An arginine on a loop of the target, flanked by small residues and with aromatic side chains nearby, gives this site a charged landmark amid largely nonpolar surface. The target is a BFN domain-containing protein from Akkermansia, and the binder is a three-helix miniprotein of 63 residues.

Target sequence: MPEEKLITVEPYALLYTRAGAGVCLRDPLTGKVGVIFMELPDGMALEQVLKGGRPARPDTSSLLAHLLSAMECRVRLVLINGRKDEVFYARVAVEAVNEVMEKLVELDARPSDALMIAARFGTGIKIIPAVWESMENIFPQLEQLETDSVDSRAPVYVADL

Starting binder: MSKYNKFFKAFDKKYLKIFKEKGVKTLDEVEEILKEQMKGFGNAGHFIKRLKEILFEEYKKQQ

In silico complex, binder last:
């Protein structure tokens, strides 16, 4: 069988509750929005990176990005490649090229870390089609909510990107 | 963090008021209310397990 084309998605919004966060990813070709849940601090960190923010002192995520840049690595692929229940898995393909060698390394990562790497390096975000199809389209529900609102009628806080 | 804290505070106040109005006595009752509210946001059940504990404890503190 021919290999299936990977789905390209873009970060669309962040959802927040006291119990955790969710990154909304949008397929611009279809308008479908899916959500990946994560711990609250991870969502906040991801939002900061997506909005171009920099911490006052490097956290682990920014140190990693600086290390990759200092080693002249390129981030070739950020892929959401699996799901079990509400736990999603990601991979990051990093290429190191120098005068002596050329090497491609694939790393397992939490979705939050992978997405921050994608944002920092400007790498497109891909999802395996079967994983994307398993995700509920939440655009209808999200469309009804005001962003950046403290209105308690909503079940989640929505941060627009 | 202050913008999220405003929302979380309003959210807690809303649900604690609902629990009081409905005479909530059990964690299962809290869970059912939250399930209805989060219907349609994918499988948010993972967060409901945590959120019910947080809200029920806060509710009991105010009784």
């Amino acid at each position: 069988m021919p290999e299936e084309k990977l789905i390209t998605v873009e970060p669309y919004a962040l959802l927040y509750t006291r119990a955790g966060a969710g990154v909304c990813l949008r397929d611009p070709l279809t308008g479908k929005v899916g959500v990946i849940f994560m711990e609250l601090p991870d969502g906040m960190a991801l939002e900061q990176v997506l909005k171009g923010g920099r911490p006052a002192r490097p956290d682990t995520s920014s140190l990693l990005a600086h290390l990759l840049s200092a080693m002249e690595c390129r981030v070739r692929l950020v892929l959401i490649n699996g799901r079990k229940d509400e736990v999603f898995y990601a991979r990051v393909a990093v290429e190191a090229v120098n005068e002596v060698m050329e090497k491609l390394v694939e790393l397992d990562a939490r979705p939050s870390d992978a997405l921050m790497i994608a944002a920092r390096f400007g790498t497109g975000i891909k999802i395996i089609p079967a994983v994307w199809e398993s995700m509920e389209n939440i655009f209808p529900q999200l469309e009804q909510l005001e962003t950046d609102s403290v209105d308690s009628r909503a079940p989640v806080y929505v941060a627009d990107l | 963090m202050s913008k999220y804290n405003k929302f979380f505070k309003a959210f807690d106040k809303k649900y604690l008021k609902i629990f009081k109005e409905k005479g909530v006595k059990t964690l299962d009752e809290v869970e059912e209310i939250l399930k209805e509210q989060m219907k349609g946001f994918g499988n948010a059940g993972h967060f409901i397990k945590r959120l019910k504990e947080i809200l029920f404890e806060e509710y009991k503190k105010q009784q």

Every structure here is computed, and every effect comes from a model's assessment of the interface, not from measurement. Substitutions are always in the binder.

Round 1 makes A44→P and G45→S where helix 3 begins. A44 grazes target F37, while G45 has no steady partner. Predicted binding is improved, and both are kept. P44 rests against F37 and S45 brushes target E86; the pair may also stiffen this junction.

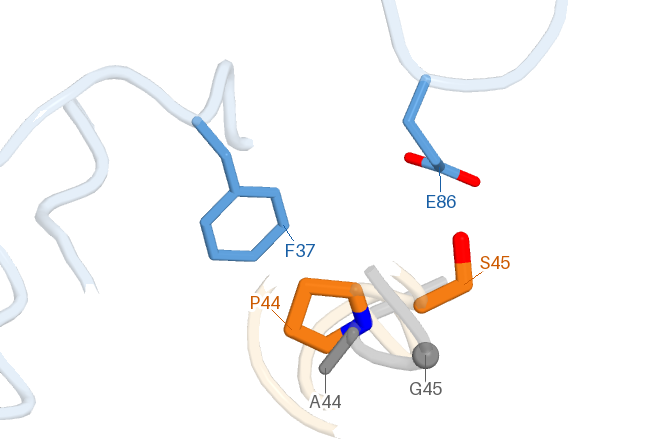
A44→P and G45→S near target F37 and E86, with old side chains gray, new ones orange and target residues blue. The close-ups each come from a single predicted structure, whose polar contacts are dashed; the discussion ignores those that don't recur across predictions.

Round 2 combines S2→N, F11→K and Q37→A. F11 lies against target P155, Q37 skims it, and S2 is free. Predicted affinity falls. K11 hydrogen-bonds to the target backbone at V150, S152 and A154, while binder F41 leaves P155. No single cause stands out.

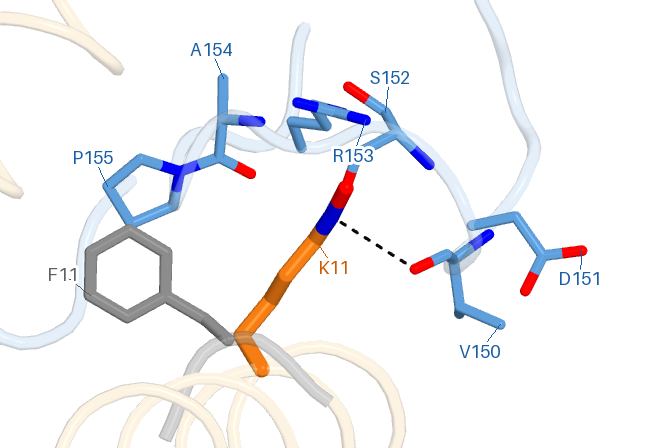
F11→K beside target residues V150 to P155.

Round 3 tries Q37→N, K39→N, F41→Y and S45→E. Of these, only loop residue F41 is well engaged, with target Q141, L145, P155 and V156. The modelled interaction gets much weaker, and the binder cannot be placed reliably. A hydroxyl may suit F41's mostly nonpolar niche poorly, though any of the four could be responsible.

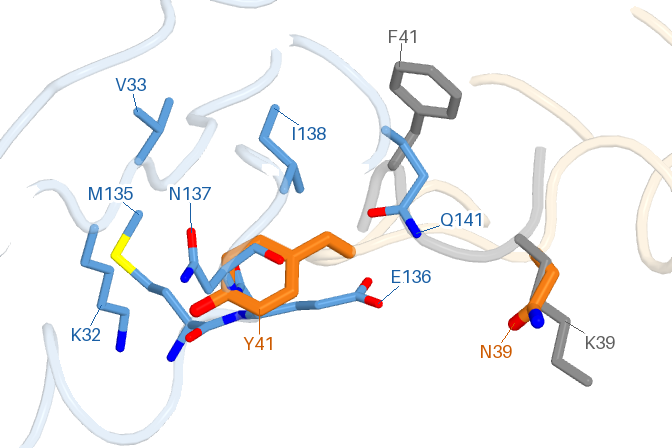
F41→Y and K39→N laid onto the earlier pose, near target E136, I138 and Q141.

Round 4 introduces F7→N, G40→S and P44→I. F7, on helix 1, covers target V150, V156 and Y157; G40 grazes target Q141, and P44 meets target F37. Predicted binding is sharply reduced. The binder shifts, N7 retains only Y157, and I44 leaves F37, suggesting a cost from disturbing two patches together.

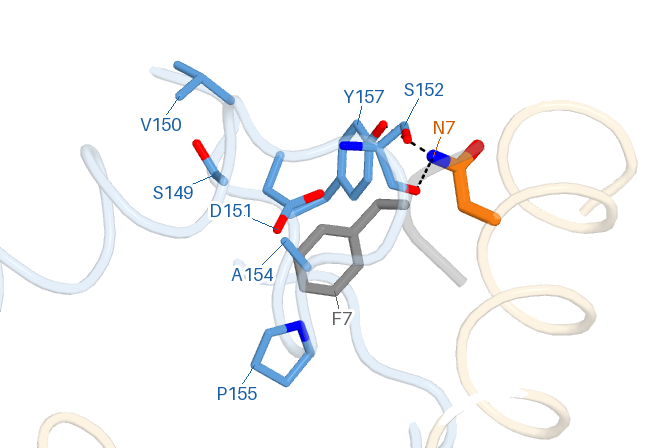
F7→N with target V150, D151, S152 and Y157.

Round 5 pairs Y4→F with K14→Y on helix 1. Y4 touches target Y16, M44 and Y157 and hydrogen-bonds to E47; K14 bonds to the target backbone at S152 and R153. The pair is predicted to destabilize the complex greatly. F4 preserves the packing and Y14 leans on R153, but neither makes those bonds. Their shares of the loss cannot be separated.

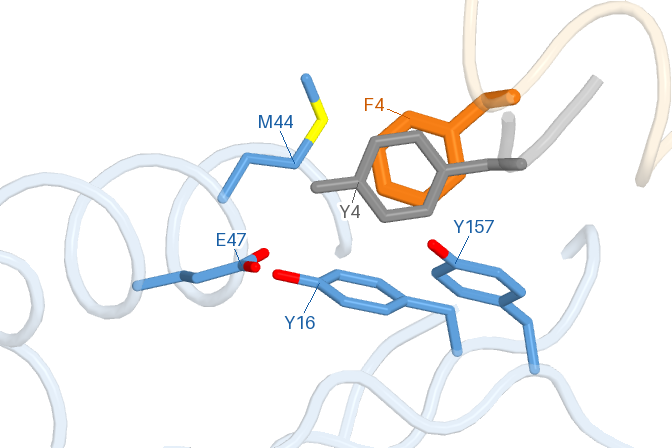
Y4→F among target Y16, M44, E47 and Y157.

Round 6 makes K3→E, F11→Q and G40→L. K3 forms a salt bridge with target E47, F11 contacts target P155, and G40 sits by target Q141. Predicted affinity falls steeply. Q11 keeps P155, but E3 puts like charge near E47. L40 takes up target Q141 and L145 while binder F41 loses contacts, possibly through crowding.

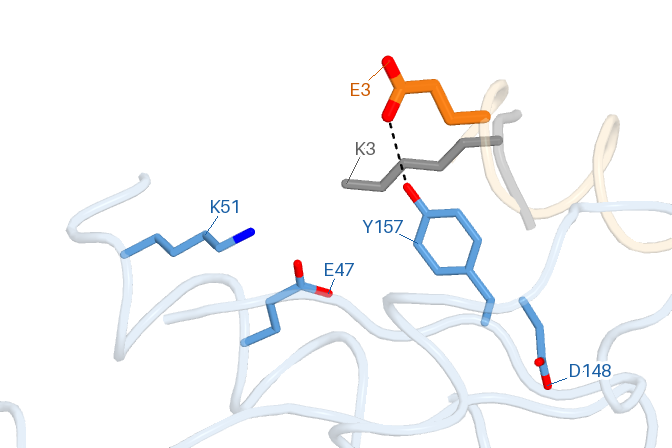
K3→E near target E47, K51 and Y157.

Round 7 changes helix 1 with Y4→H, F7→M and F11→Y. The old rings cover target Y16, M44 and much of V150 to Y157. Predicted binding is essentially unchanged, so the round 1 design remains the running best. H4 still bonds to target E47, and Y11 spreads along the target loop, perhaps offsetting the lost ring at position 7.

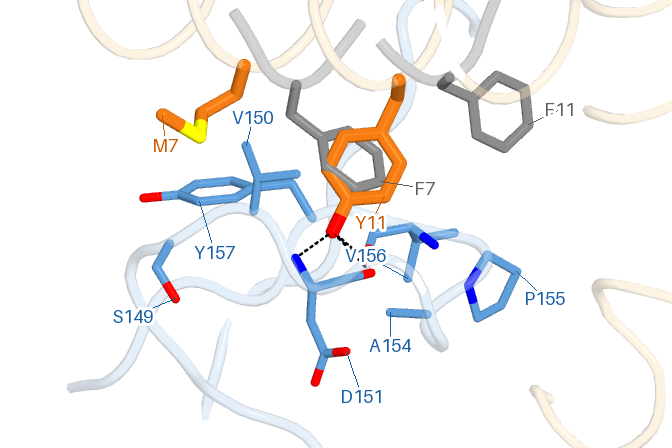
F7→M and F11→Y against target V150, P155, V156 and Y157.

Round 8 brings S2→N, N5→D and N43→M. Only N43, in the loop before helix 3, reaches the target, lightly, at E86 and E136. The modelled interaction gets stronger, and all three carry forward. M43 settles on target T17 and F37. Since N2 and D5 make no steady contact, this added nonpolar burial is the likeliest explanation.

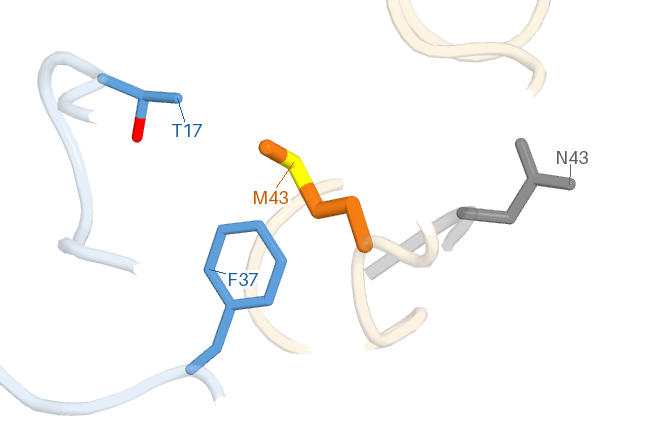
N43→M with target T17 and F37.

Round 9 tests K3→M, Y4→V, F7→S and I54→W. K3 and Y4 engage target E47, F7 now touches target Y16, T17, V156 and Y157, and I54 meets target R18 and A19. Predicted affinity holds about level, and nothing is adopted. M3, V4 and S7 all reach Y157, and W54 lies on R18. Binder F11 extends to V156 and Y157, which may compensate; the E47 bonds appear dispensable here.

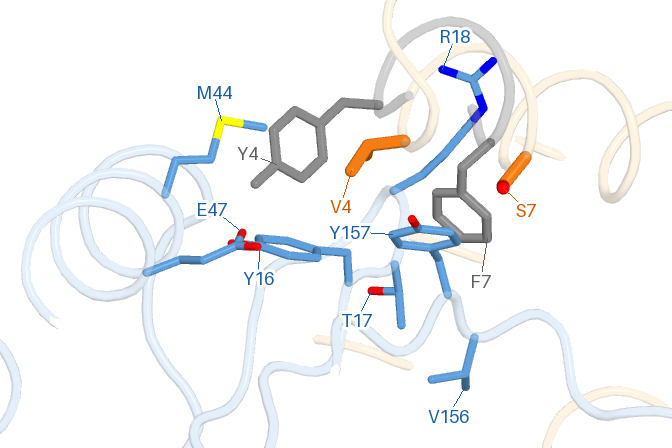
Y4→V and F7→S near target Y16, E47 and Y157.

Round 10 applies Y4→D and G40→A. Y4 sits on target Y16 and M44 and bonds to E47, while G40 skims target Q141. This variant is expected to be a much weaker binder. A40 engages Q141, but D4 has no steady partner. A short, charged side chain probably fits badly on a nonpolar patch bordered by glutamate.

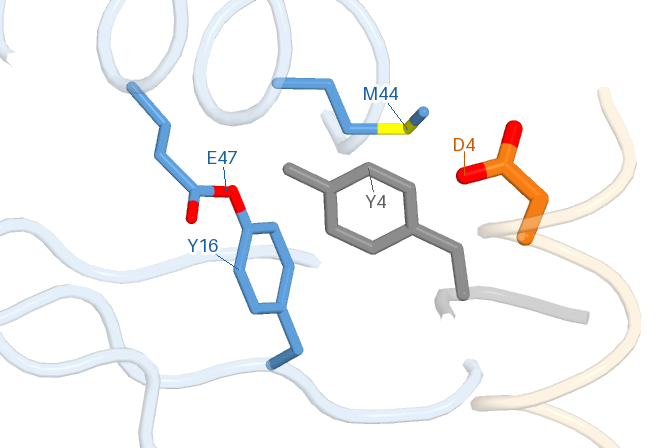
Y4→D with target Y16, M44 and E47.

Round 11 combines F11→K, Y15→W and K60→L. In the running best, F11 contacts target T17 and R18, Y15 bonds to the backbone of target P155, and K60 is free. Predicted binding is greatly reduced. K11 and W15 bond to the target loop's backbone, but binder K3 loses its salt bridge and binder F8 leaves target L40, hinting that helix 1 sits less well.

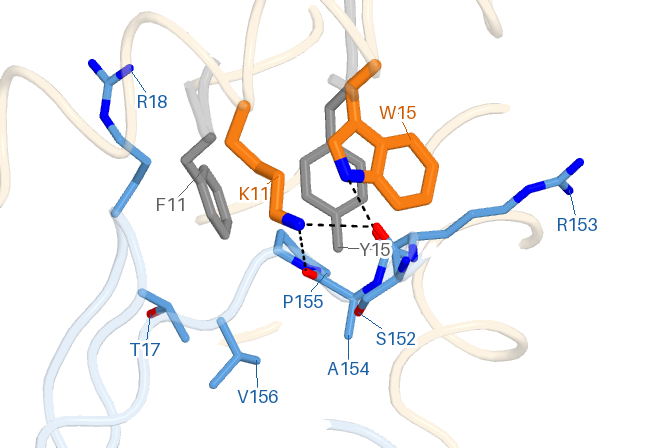
F11→K and Y15→W near target T17, R18 and S152 to V156.

Round 12 makes D12→V, P44→N and F47→N. D12 pairs with target R18, P44 touches target F37 and E86, and F47, on helix 3, covers target A19, G20, F37 and M38. Predicted affinity drops sharply, with no dependable placement of the binder. Removing a salt bridge and nonpolar packing together plausibly leaves too little to hold it.

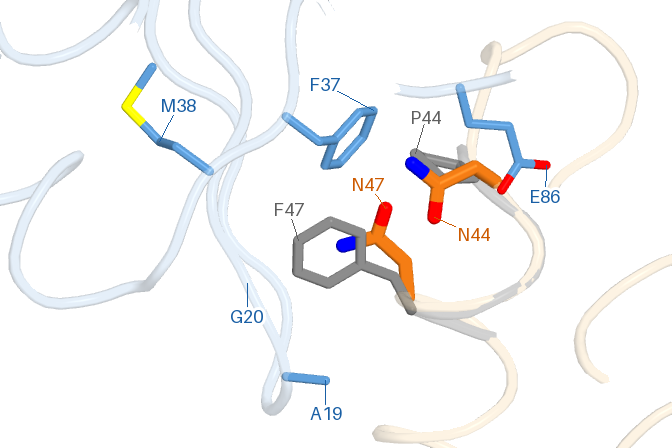
F47→N and P44→N laid onto the earlier pose, by target A19, G20, F37, M38 and E86.

Round 13 tries K14→F and M38→Y. K14 bonds to the backbone of target R153, and M38, on helix 2, touches target P155 and V156. The modelled interaction gets weaker. F14 rests on R153 and P155, while Y38 trades P155 for target T17. Either a ring at 14 or a hydroxyl at 38 could be unwelcome.

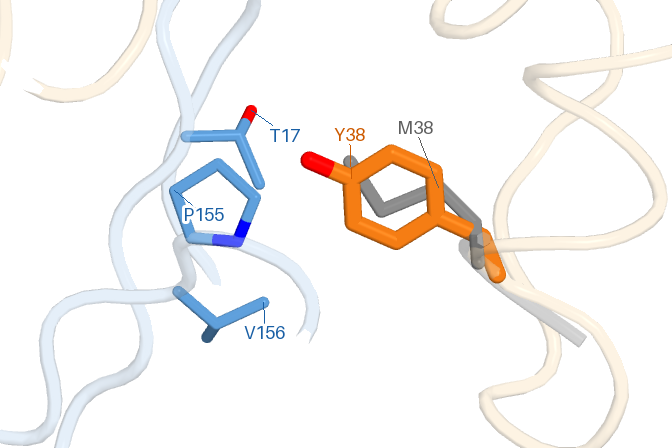
M38→Y with target T17, P155 and V156.

Round 14 joins F11→K, V30→A, M38→F and M43→I. On the target, F11 touches T17 and R18, M38 touches P155 and V156, and M43 touches T17 and F37; V30 has no partner. The set is predicted to stabilize the complex and becomes the running best. F38 spans T17, P155 and V156, I43 keeps F37, and K11 bonds to the target backbone from S152 to A154. F11→K also appeared in two variants predicted to be weaker, so context seems to matter: F38 may cover surface that F11 vacates.

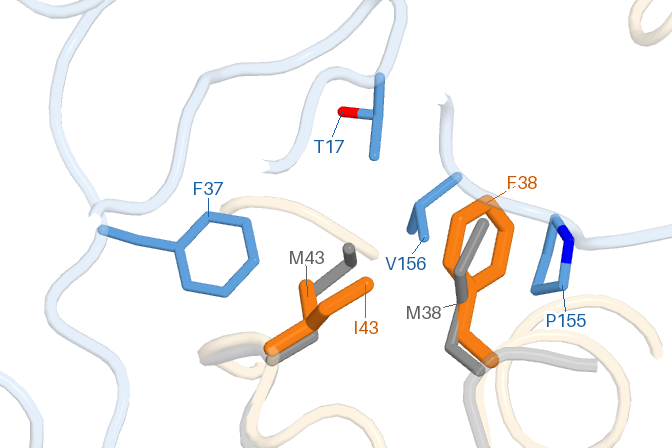
M38→F and M43→I against target T17, F37, P155 and V156.

Round 15 introduces F8→W and Q37→M. F8, on helix 1, nestles among target Y16, T17, R18 and L40, and Q37 grazes target P155. Predicted binding is much reduced. M37 still only grazes P155, whereas W8 loses L40 and binder F7 loses target V150, P155 and V156. The larger ring probably unseats its neighbor.

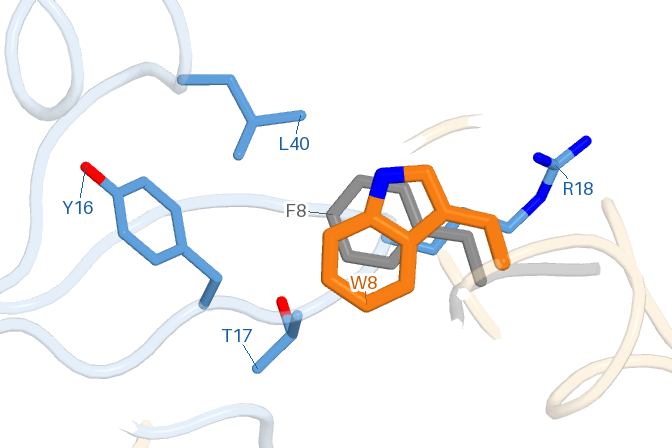
F8→W among target Y16, T17, R18 and L40.

Round 16 pairs F8→Y, in that same niche, with F38→L, whose old ring spans target T17, P155 and V156. Predicted affinity falls. Y8 bonds to the T17 backbone but loses target L40, and L38 retains only P155. The new bond apparently does not repay the lost packing.

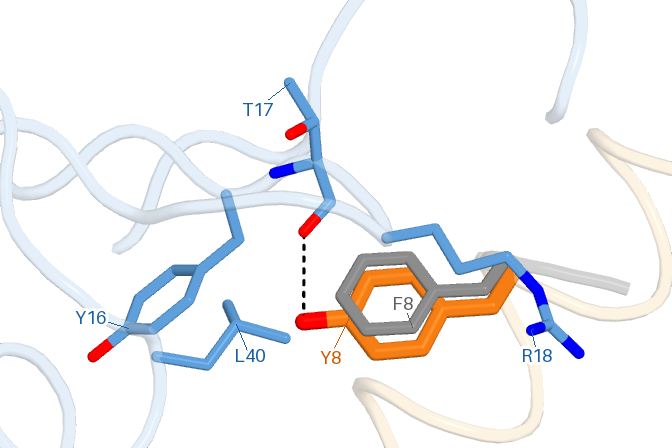
F8→Y with target Y16, T17, R18 and L40.

The overall best is the round 14 design, expected to be a far stronger binder than the start. It carries S2→N, N5→D, F11→K, V30→A, M38→F, N43→I, A44→P and G45→S.

Final binder: MNKYDKFFKAKDKKYLKIFKEKGVKTLDEAEEILKEQFKGFGIPSHFIKRLKEILFEEYKKQQ

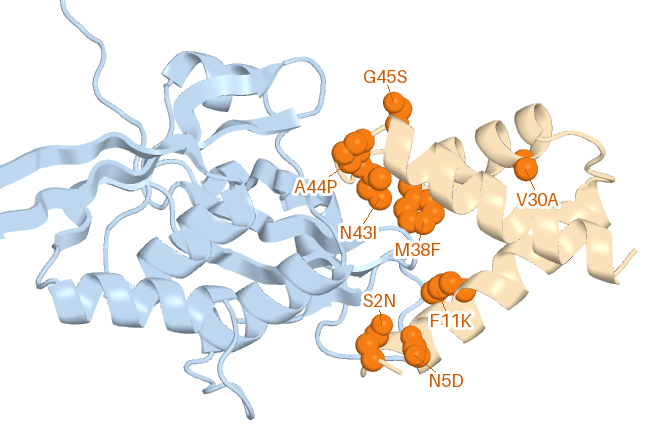
The final complex, with the target pale blue, the binder pale orange and side chains that differ from the start as orange spheres.

The predictions favor a phenylalanine-rich binder face: F8 against target Y16 to R18 and L40; F7, F38 and F41 around target P155 and V156; and F47, with nonpolar I43 and P44, on target F37. Polar contacts frame it, with binder D12 and R50 pairing with target R18 and E39, and binder S45 bonding to target E86. Lysine at 11 reaches the target loop's backbone, but is favored only in the combination that includes F38. Positions 3, 4 and 7 tolerate some uncharged replacements when other contacts compensate.

Because substitutions always come in groups, the cautions are inferences. The predictions disfavor acidic residues at 3 and 4, larger rings at 8, aromatics at 14, replacing G40, and more polar side chains at 41 and 47.